Student: The target is a bacterial RelE/StbE replicon stabilization toxin, with this sequence: MPYKLLYSETSMKQIRKLHPQIKPVVKSKIEKLQETPFDGKGLEKELAGFQSMRAKRFRIIYKIRGNDQTVEIHDVGHRKDIYELFKDAIAK

The starting minibinder is: MSVEEKRLIAYDYAKKLAKRIINGELSEEAKKEGLEIILKVLKAGTDEEVNEMYDRMKEFIEKNQ

In silico complex, binder last:
Amino acid sequence: MPYKLLYSETSMKQIRKLHPQIKPVVKSKIEKLQETPFDGKGLEKELAGFQSMRAKRFRIIYKIRGNDQTVEIHDVGHRKDIYELFKDAIAK
Amino acid sequence: MSVEEKRLIAYDYAKKLAKRIINGELSEEAKKEGLEIILKVLKAGTDEEVNEMYDRMKEFIEKNQ
């Protein structure tokens, strides 16, 4: 039974703004998560409990909710921007 | 509103809050409380934790507008 996809407002806007050559790649990777949600890499530290899937130079940050069979798409962006944001805020 | 929707909304807010903290846009008191909100958002796993986190976030937003 495939997982449901839910998108944040931020992730939807990020995907809409992607270059036309990249957008289909990102969408395809996200759609495959419905069948194989655990294919991504588990994140650590401040983002423990989230997963990351690579699509070209972009990362798809998502959370798997196994009991409800839902994948929450939280963020699509460069790896550095995602990790450094929370790390820098917390260090302050 | 579902738990999933609450978490998605809260994560988006936590990103905005993190940027405000880095940019020095909050008083020291609001910054300390804001960091607690960010950590609670990122840590919440169970439905109860998400609901509690979401309510705390809404209170923080109302207080610091």

Tutor: All structures and binding effects here are computed estimates that await experimental confirmation.

Student: Does V to Q at position 3 make this a better or a worse binder?

Tutor: A worse one, by prediction. Binder V3 only grazes target R65, and glutamine finds no lasting partner. Next door, binder E4 trades its salt bridge with target R65 for one with target K4. These shifts don't clearly explain the drop.

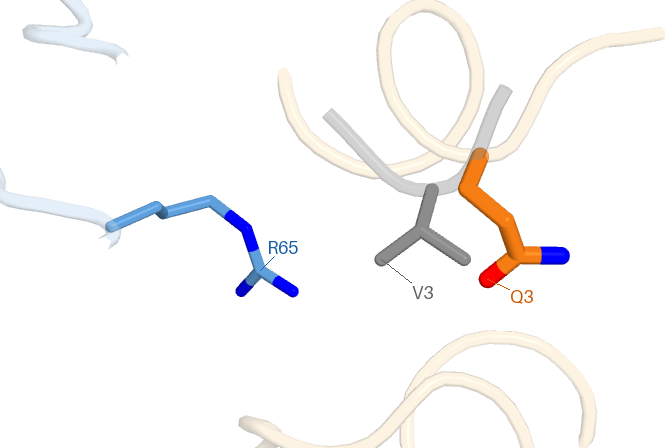
V to Q at position 3 beside target R65, with the old side chain gray, the new one orange and target residues blue. Throughout, dashed lines are the polar contacts of just the one model drawn; the description keeps to bonds found in a majority of the models.

Student: Do E to W at position 4 and K to W at position 31 together weaken or strengthen the association?

Tutor: They greatly weaken the predicted association. Binder E4 lies against target L6 and E72 and pairs with R65, while binder K31 touches target K92. With both tryptophans, the binder can't be placed reliably. Their bulk may not fit, but neither can be singled out.

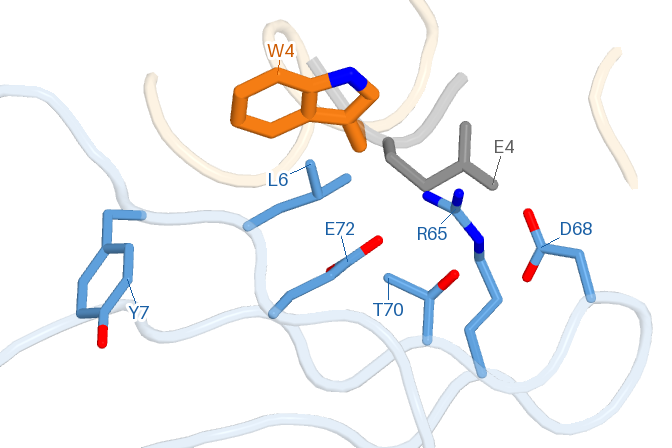
E to W at position 4, with target L6, R65, D68 and E72.

Student: True or false: with K to M at position 19, the design no longer binds as well as the current lead.

Tutor: True, it's predicted to bind less well. Lysine and methionine both rest against target L85 from the binder's first helix. The charge goes but the contact stays, so the cause is unclear.

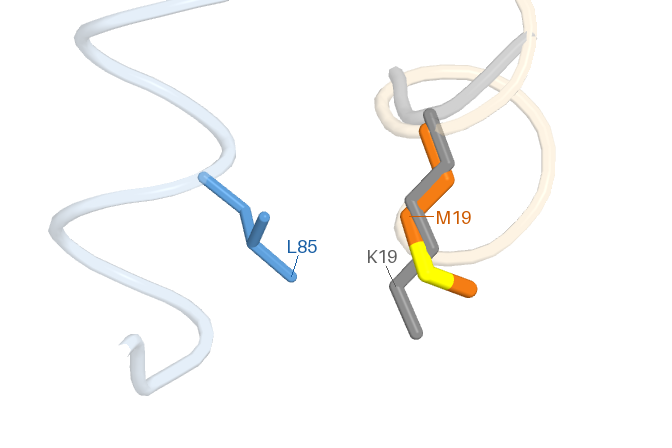
K to M at position 19, with target L85.

Student: E to D at position 4: good idea or bad idea for binding?

Tutor: Bad idea; predicted binding drops. Aspartate keeps the salt bridge to target R65 and the contact with L6, but loses the packing against target R65 and E72. The shorter side chain may offer less contact while still holding a negative charge near the target's acidic D68 and E72.

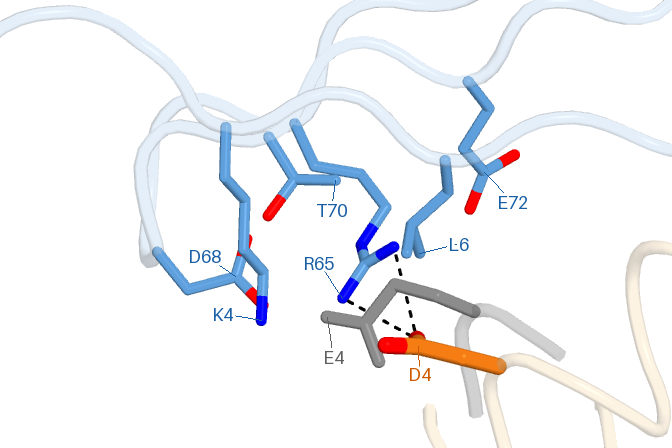
E to D at position 4, with target L6, R65, D68 and E72.

Student: Assume D to E at position 12 is introduced. Is binding predicted to drop?

Tutor: Yes, it's predicted to drop sharply. Both acids hydrogen-bond to the side chain and backbone of target T10. Elsewhere, binder E4 lets go of target R65 and E72, while binder K15 reaches target I82. Perhaps keeping those hydrogen bonds with a longer side chain displaces the first helix.

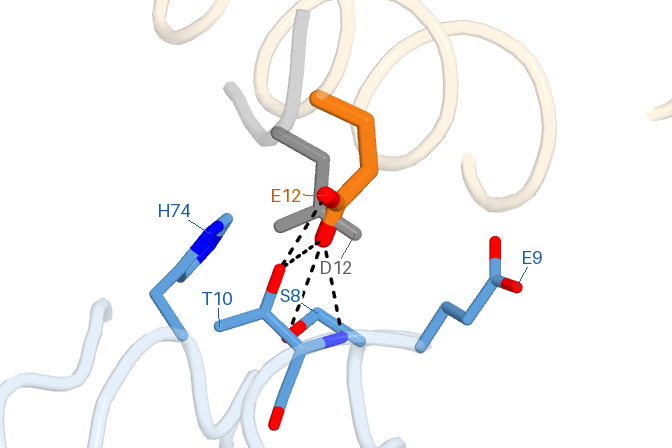
D to E at position 12, with target S8, E9, T10 and H74.

Student: Do L to I at position 35 and G to E at position 45 reduce the binder's affinity?

Tutor: No, they raise the predicted affinity, and this design becomes the current lead. Position 35, in the second helix, touches target I90 either way. In the binder's loop, G45 has no stable contact, whereas E45 forms a salt bridge with target K63 and a backbone hydrogen bond to target R65. Binder I38 also gains contact with target I90. An acid plausibly suits that basic patch, though the two mutations share the credit.

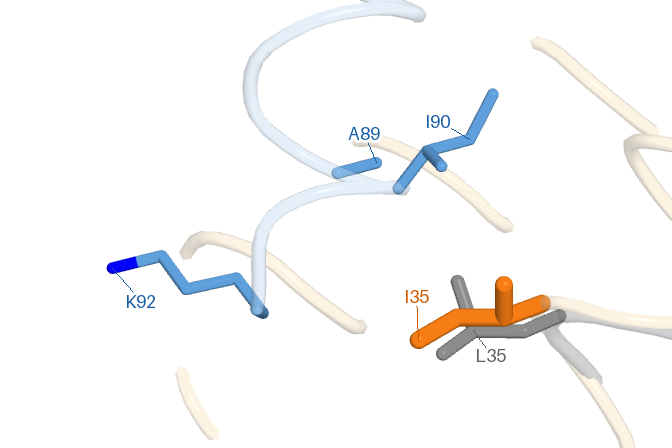
L to I at position 35, with target A89, I90 and K92.

Student: Would I to F at position 35 with A to Q at position 44 give a better or a worse binder?

Tutor: A much worse binder, the predictions say. Binder F35 still meets target I90, and loop position 44 only brushes target K63 before and after. Farther off, binder E4 switches its salt bridge from target R65 to target K4. Added bulk could be shifting the binder, but the local contacts don't show which mutation matters.

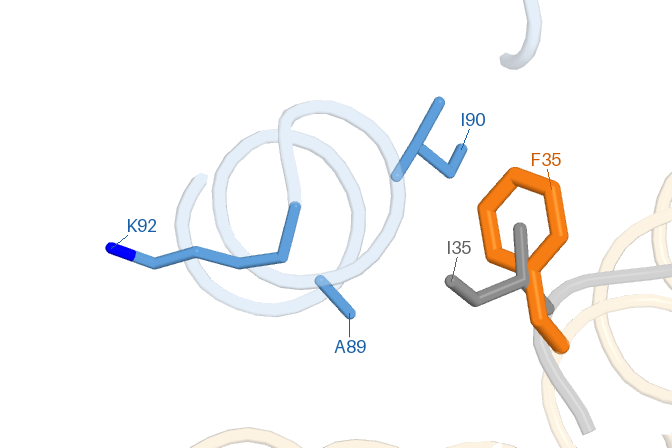
I to F at position 35, with target A89, I90 and K92.

Student: Does L to Q at position 42 weaken or strengthen the association?

Tutor: It's predicted to weaken it greatly. From the second helix, binder L42 lies against target E46, F50 and F86. Glutamine adds a hydrogen bond to the backbone of target E46 but gives up F50, and binder Y11 loses its hold on target D75. A polar amide is probably a poor substitute for leucine beside those aromatic rings.

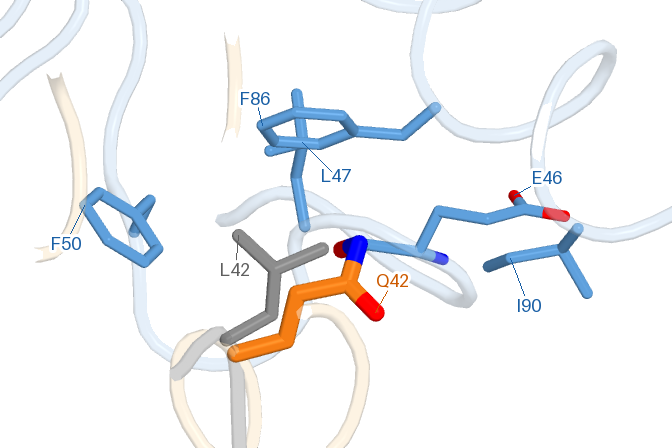
L to Q at position 42, with target E46, F50 and F86.

Student: True or false: with R to S at position 7, binding falls below that of the current lead.

Tutor: True, predicted binding falls far below it. Binder R7 stretches along target K63, E72 and H74 and forms a salt bridge with E72. Serine keeps none of this, and the binder is modelled in a different pose. Arginine's reach and charge pairing seem to outweigh any repulsion from target K63 and R65.

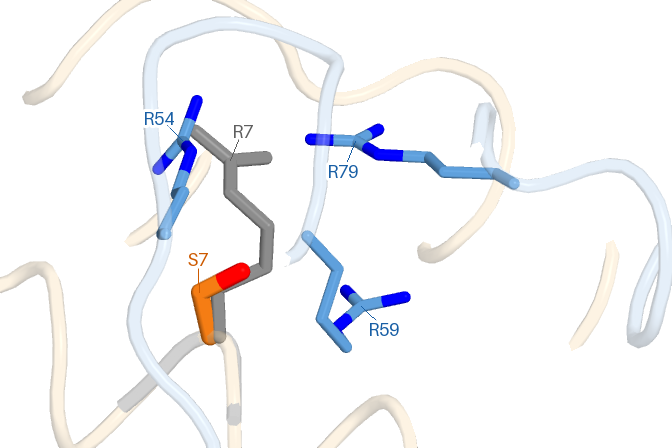
R to S at position 7, with the earlier binder laid onto the variant's pose and target R54, R59 and R79 drawn.

Student: L to K at position 8 plus I to L at position 35: good idea or bad idea?

Tutor: Bad idea; predicted binding drops steeply, and no dependable arrangement of the complex emerges. Binder L8 nestles among target L6, Y7, S8, E72 and H74, where burying a charge would probably be costly. Leucine at binder position 35 already sits against target I90 in the starting design, so the lysine is the likelier cause, though it isn't tested alone.

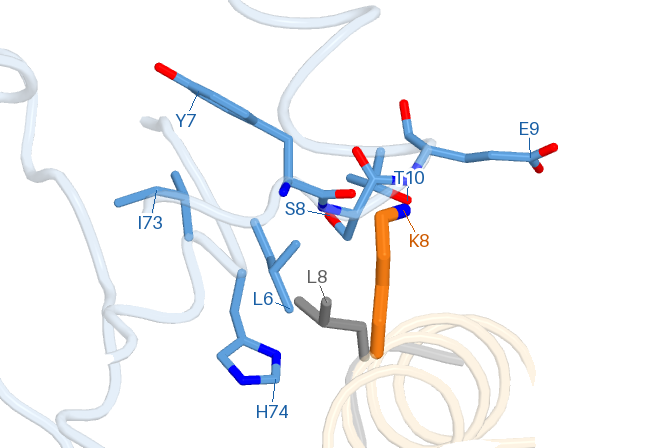
L to K at position 8, with the variant laid onto the earlier pose and target L6, Y7, S8 and H74 drawn.

Student: Suppose E to A at position 4 is introduced. Is binding predicted to drop?

Tutor: No, it's predicted to rise, and the mutation joins I35 and E45 in the current lead. Binder E4 pairs with target R65 but also sits near the target's negative D68 and E72. Alanine simply touches E72. Binder V3 now settles against target R65 and binder D47 hydrogen-bonds to target N67, although binder E45 loses its backbone bond to R65. Shedding bulk and charge repulsion may be worth more here than the salt bridge.

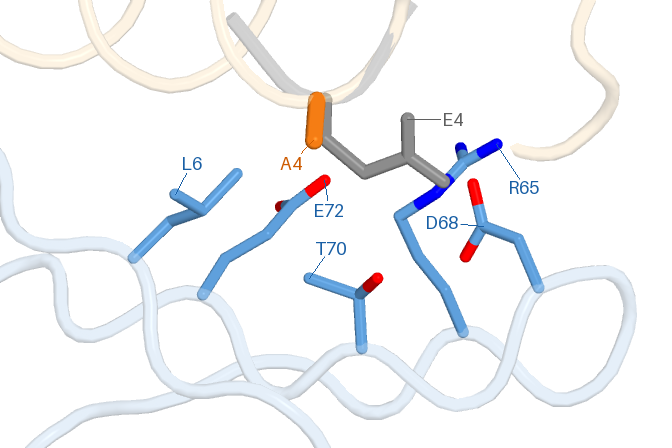
E to A at position 4, with target L6, R65, D68, T70 and E72.

Student: Does L to H at position 8 reduce affinity?

Tutor: Yes, it reduces the computed affinity. Histidine keeps leucine's neighbours and adds a hydrogen bond to the backbone of target I73, but binder D12 loses its bonds to the backbone of target E9 and T10. This spot seems to prefer a nonpolar side chain, which would also fit the lysine design.

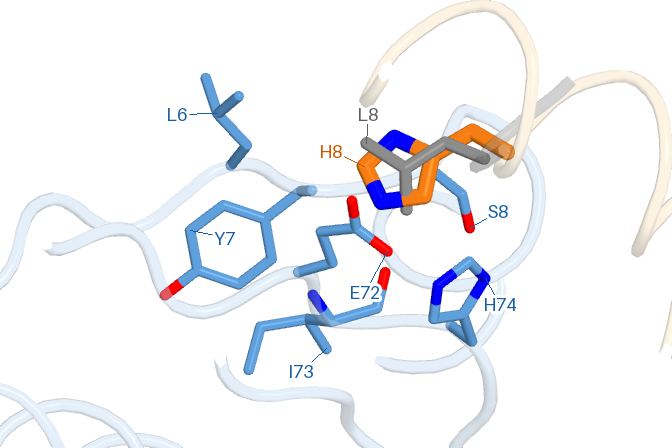
L to H at position 8, with target L6, Y7, S8, E72, I73 and H74.

Student: Does R to Q at position 7 make the binder better or worse?

Tutor: Worse, as modelled. Glutamine still lies along target K63 and E72 and gains a hydrogen bond to target R65, but the salt bridge to E72 and the contact with target H74 are gone. Retaining part of arginine's packing may be why it suffers less than serine.

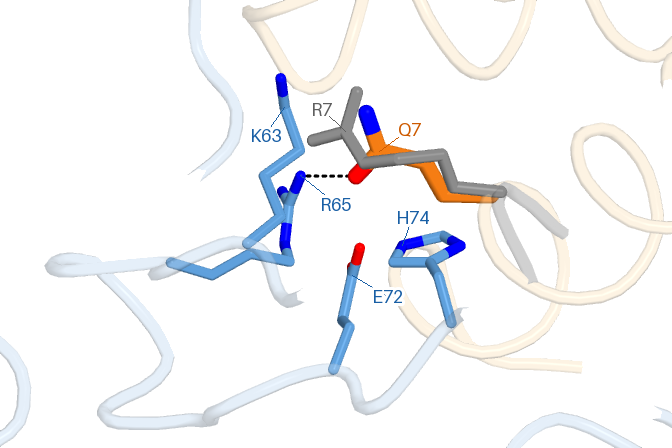
R to Q at position 7, with target K63, R65, E72 and H74.

Student: Do A to L at position 4 and K to R at position 15 weaken or strengthen the association?

Tutor: They're predicted to weaken it severely. Binder L4 meets target L6 and R65 instead of E72, and binder V3 comes off R65. Binder K15 pairs with target D75 and lies against L85 and F86; arginine keeps only L85 and turns toward target T10 and I82. Either larger side chain could be unseating the first helix.

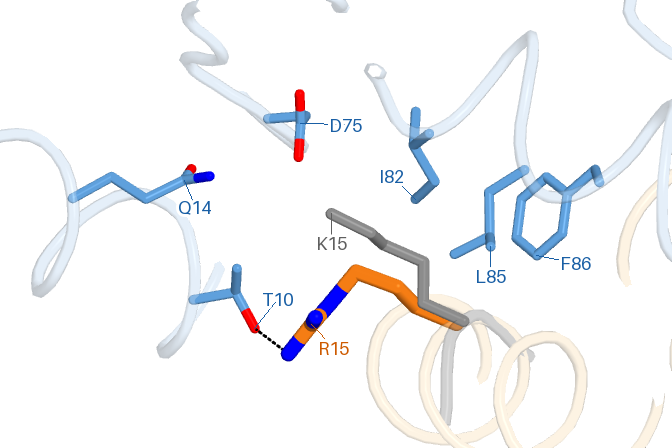
K to R at position 15, with target T10, D75, I82, L85 and F86.

Student: True or false: with I to T at position 22, the design no longer matches the current lead.

Tutor: False; it's expected to bind about as well, and the current lead keeps I22. That isoleucine, late in the first helix, rests on target L85, D88 and A89, while the smaller threonine only skims target D88, A89 and K92. Packing at this edge apparently contributes little.

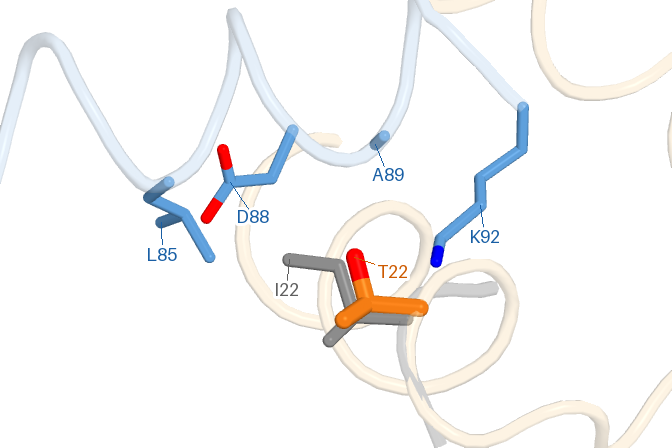
I to T at position 22, with target L85, D88, A89 and K92.

Student: E to L at position 45: good idea or bad idea?

Tutor: Bad idea; modelled binding drops. The loop's salt bridge with target K63 disappears, and leucine finds nothing to hold in its place. This mutation comes alone, so it supports the idea that binder E45 contributes through charge pairing.

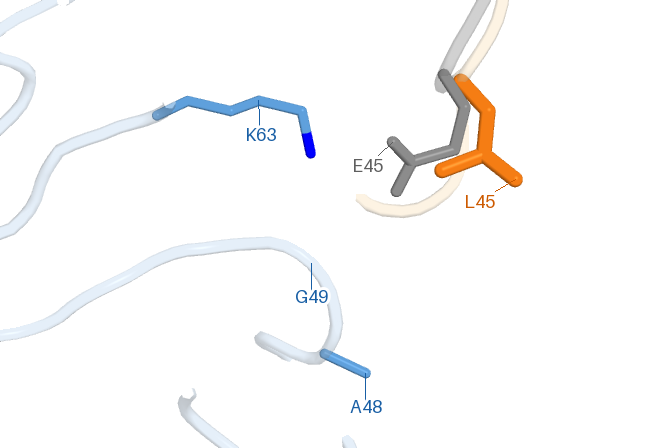
E to L at position 45, with target A48, G49 and K63.

Student: With K to Q at position 15, is binding predicted to drop?

Tutor: No, it's predicted to stay about level, and the current lead is unchanged. Glutamine replaces the salt bridge to target D75 with a hydrogen bond and still lies against target L85 and F86. A positive charge therefore seems optional, provided a slender side chain preserves those contacts.

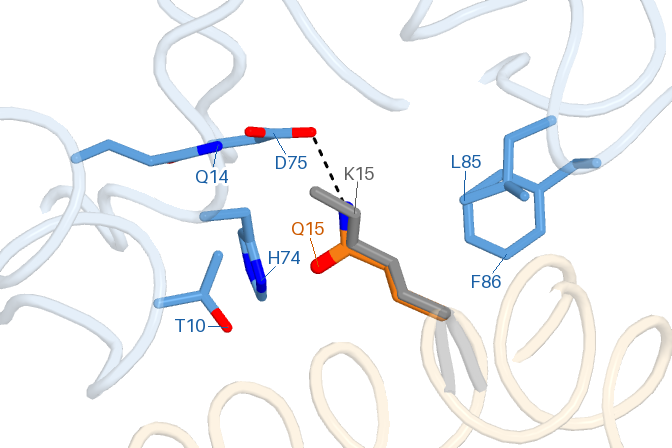
K to Q at position 15, with target D75, L85 and F86.

Student: Do V to Q at position 3 and K to W at position 15 reduce affinity?

Tutor: Yes, they reduce the predicted affinity a great deal. Binder Q3 loses valine's contact with target R65. Binder W15 touches target I82 and L85 but leaves D75 and F86, while binder R7 and L8 both slip off target H74. The ring may be too bulky, but Q3 is also unfavorable alone in the starting design, so both could contribute.

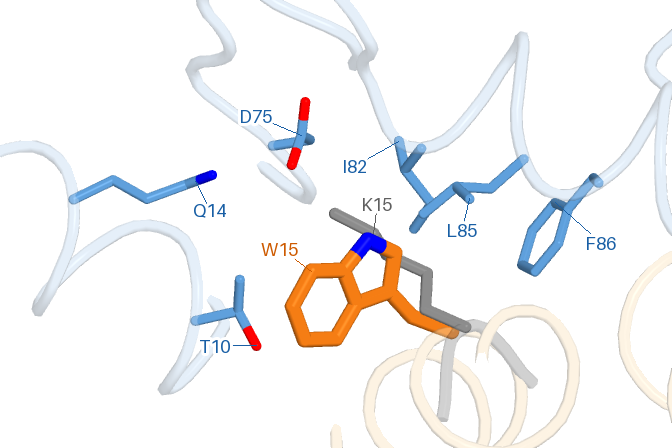
K to W at position 15, with target D75, I82, L85 and F86.

Student: Which design is best overall?

Tutor: The one carrying E to A at position 4, L to I at position 35 and G to E at position 45. It's predicted to bind far better than the starting design, with a confidently modelled interface.

Its sequence is: MSVAEKRLIAYDYAKKLAKRIINGELSEEAKKEGIEIILKVLKAETDEEVNEMYDRMKEFIEKNQ

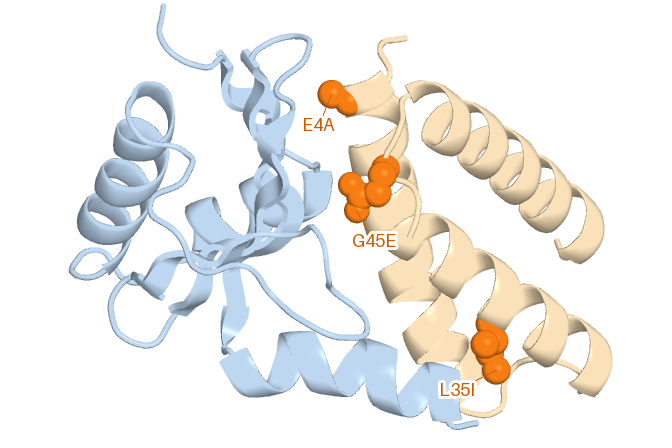
The final complex, with the target pale blue, the binder pale orange and side chains that differ from the start as orange spheres.

Student: What does this target want from a binder?

Tutor: Along the first helix, the predictions favor arginine at 7 to pair with target E72, leucine at 8 against the target's strands, and aspartate at 12 to bond with target T10. Position 4 does best with small, neutral alanine. Position 15 accepts lysine or glutamine, both reaching target D75 and F86, and position 22 tolerates threonine.

They also favor nonpolar cover for target F86 and I90, supplied by binder L42, I35, I38 and L39, and an acid at loop position 45 facing target K63. Binder Y11 lies against target F50, H74, D75 and F86, though it is never varied.

The predictions disfavor an acid at 4, a longer acid at 12, shorter neutral residues at 7, polar residues at 8 or 42, glutamine at 3 and methionine at 19. Bulky residues at 4, 15 or 35 also look risky, although that evidence comes only from paired mutations.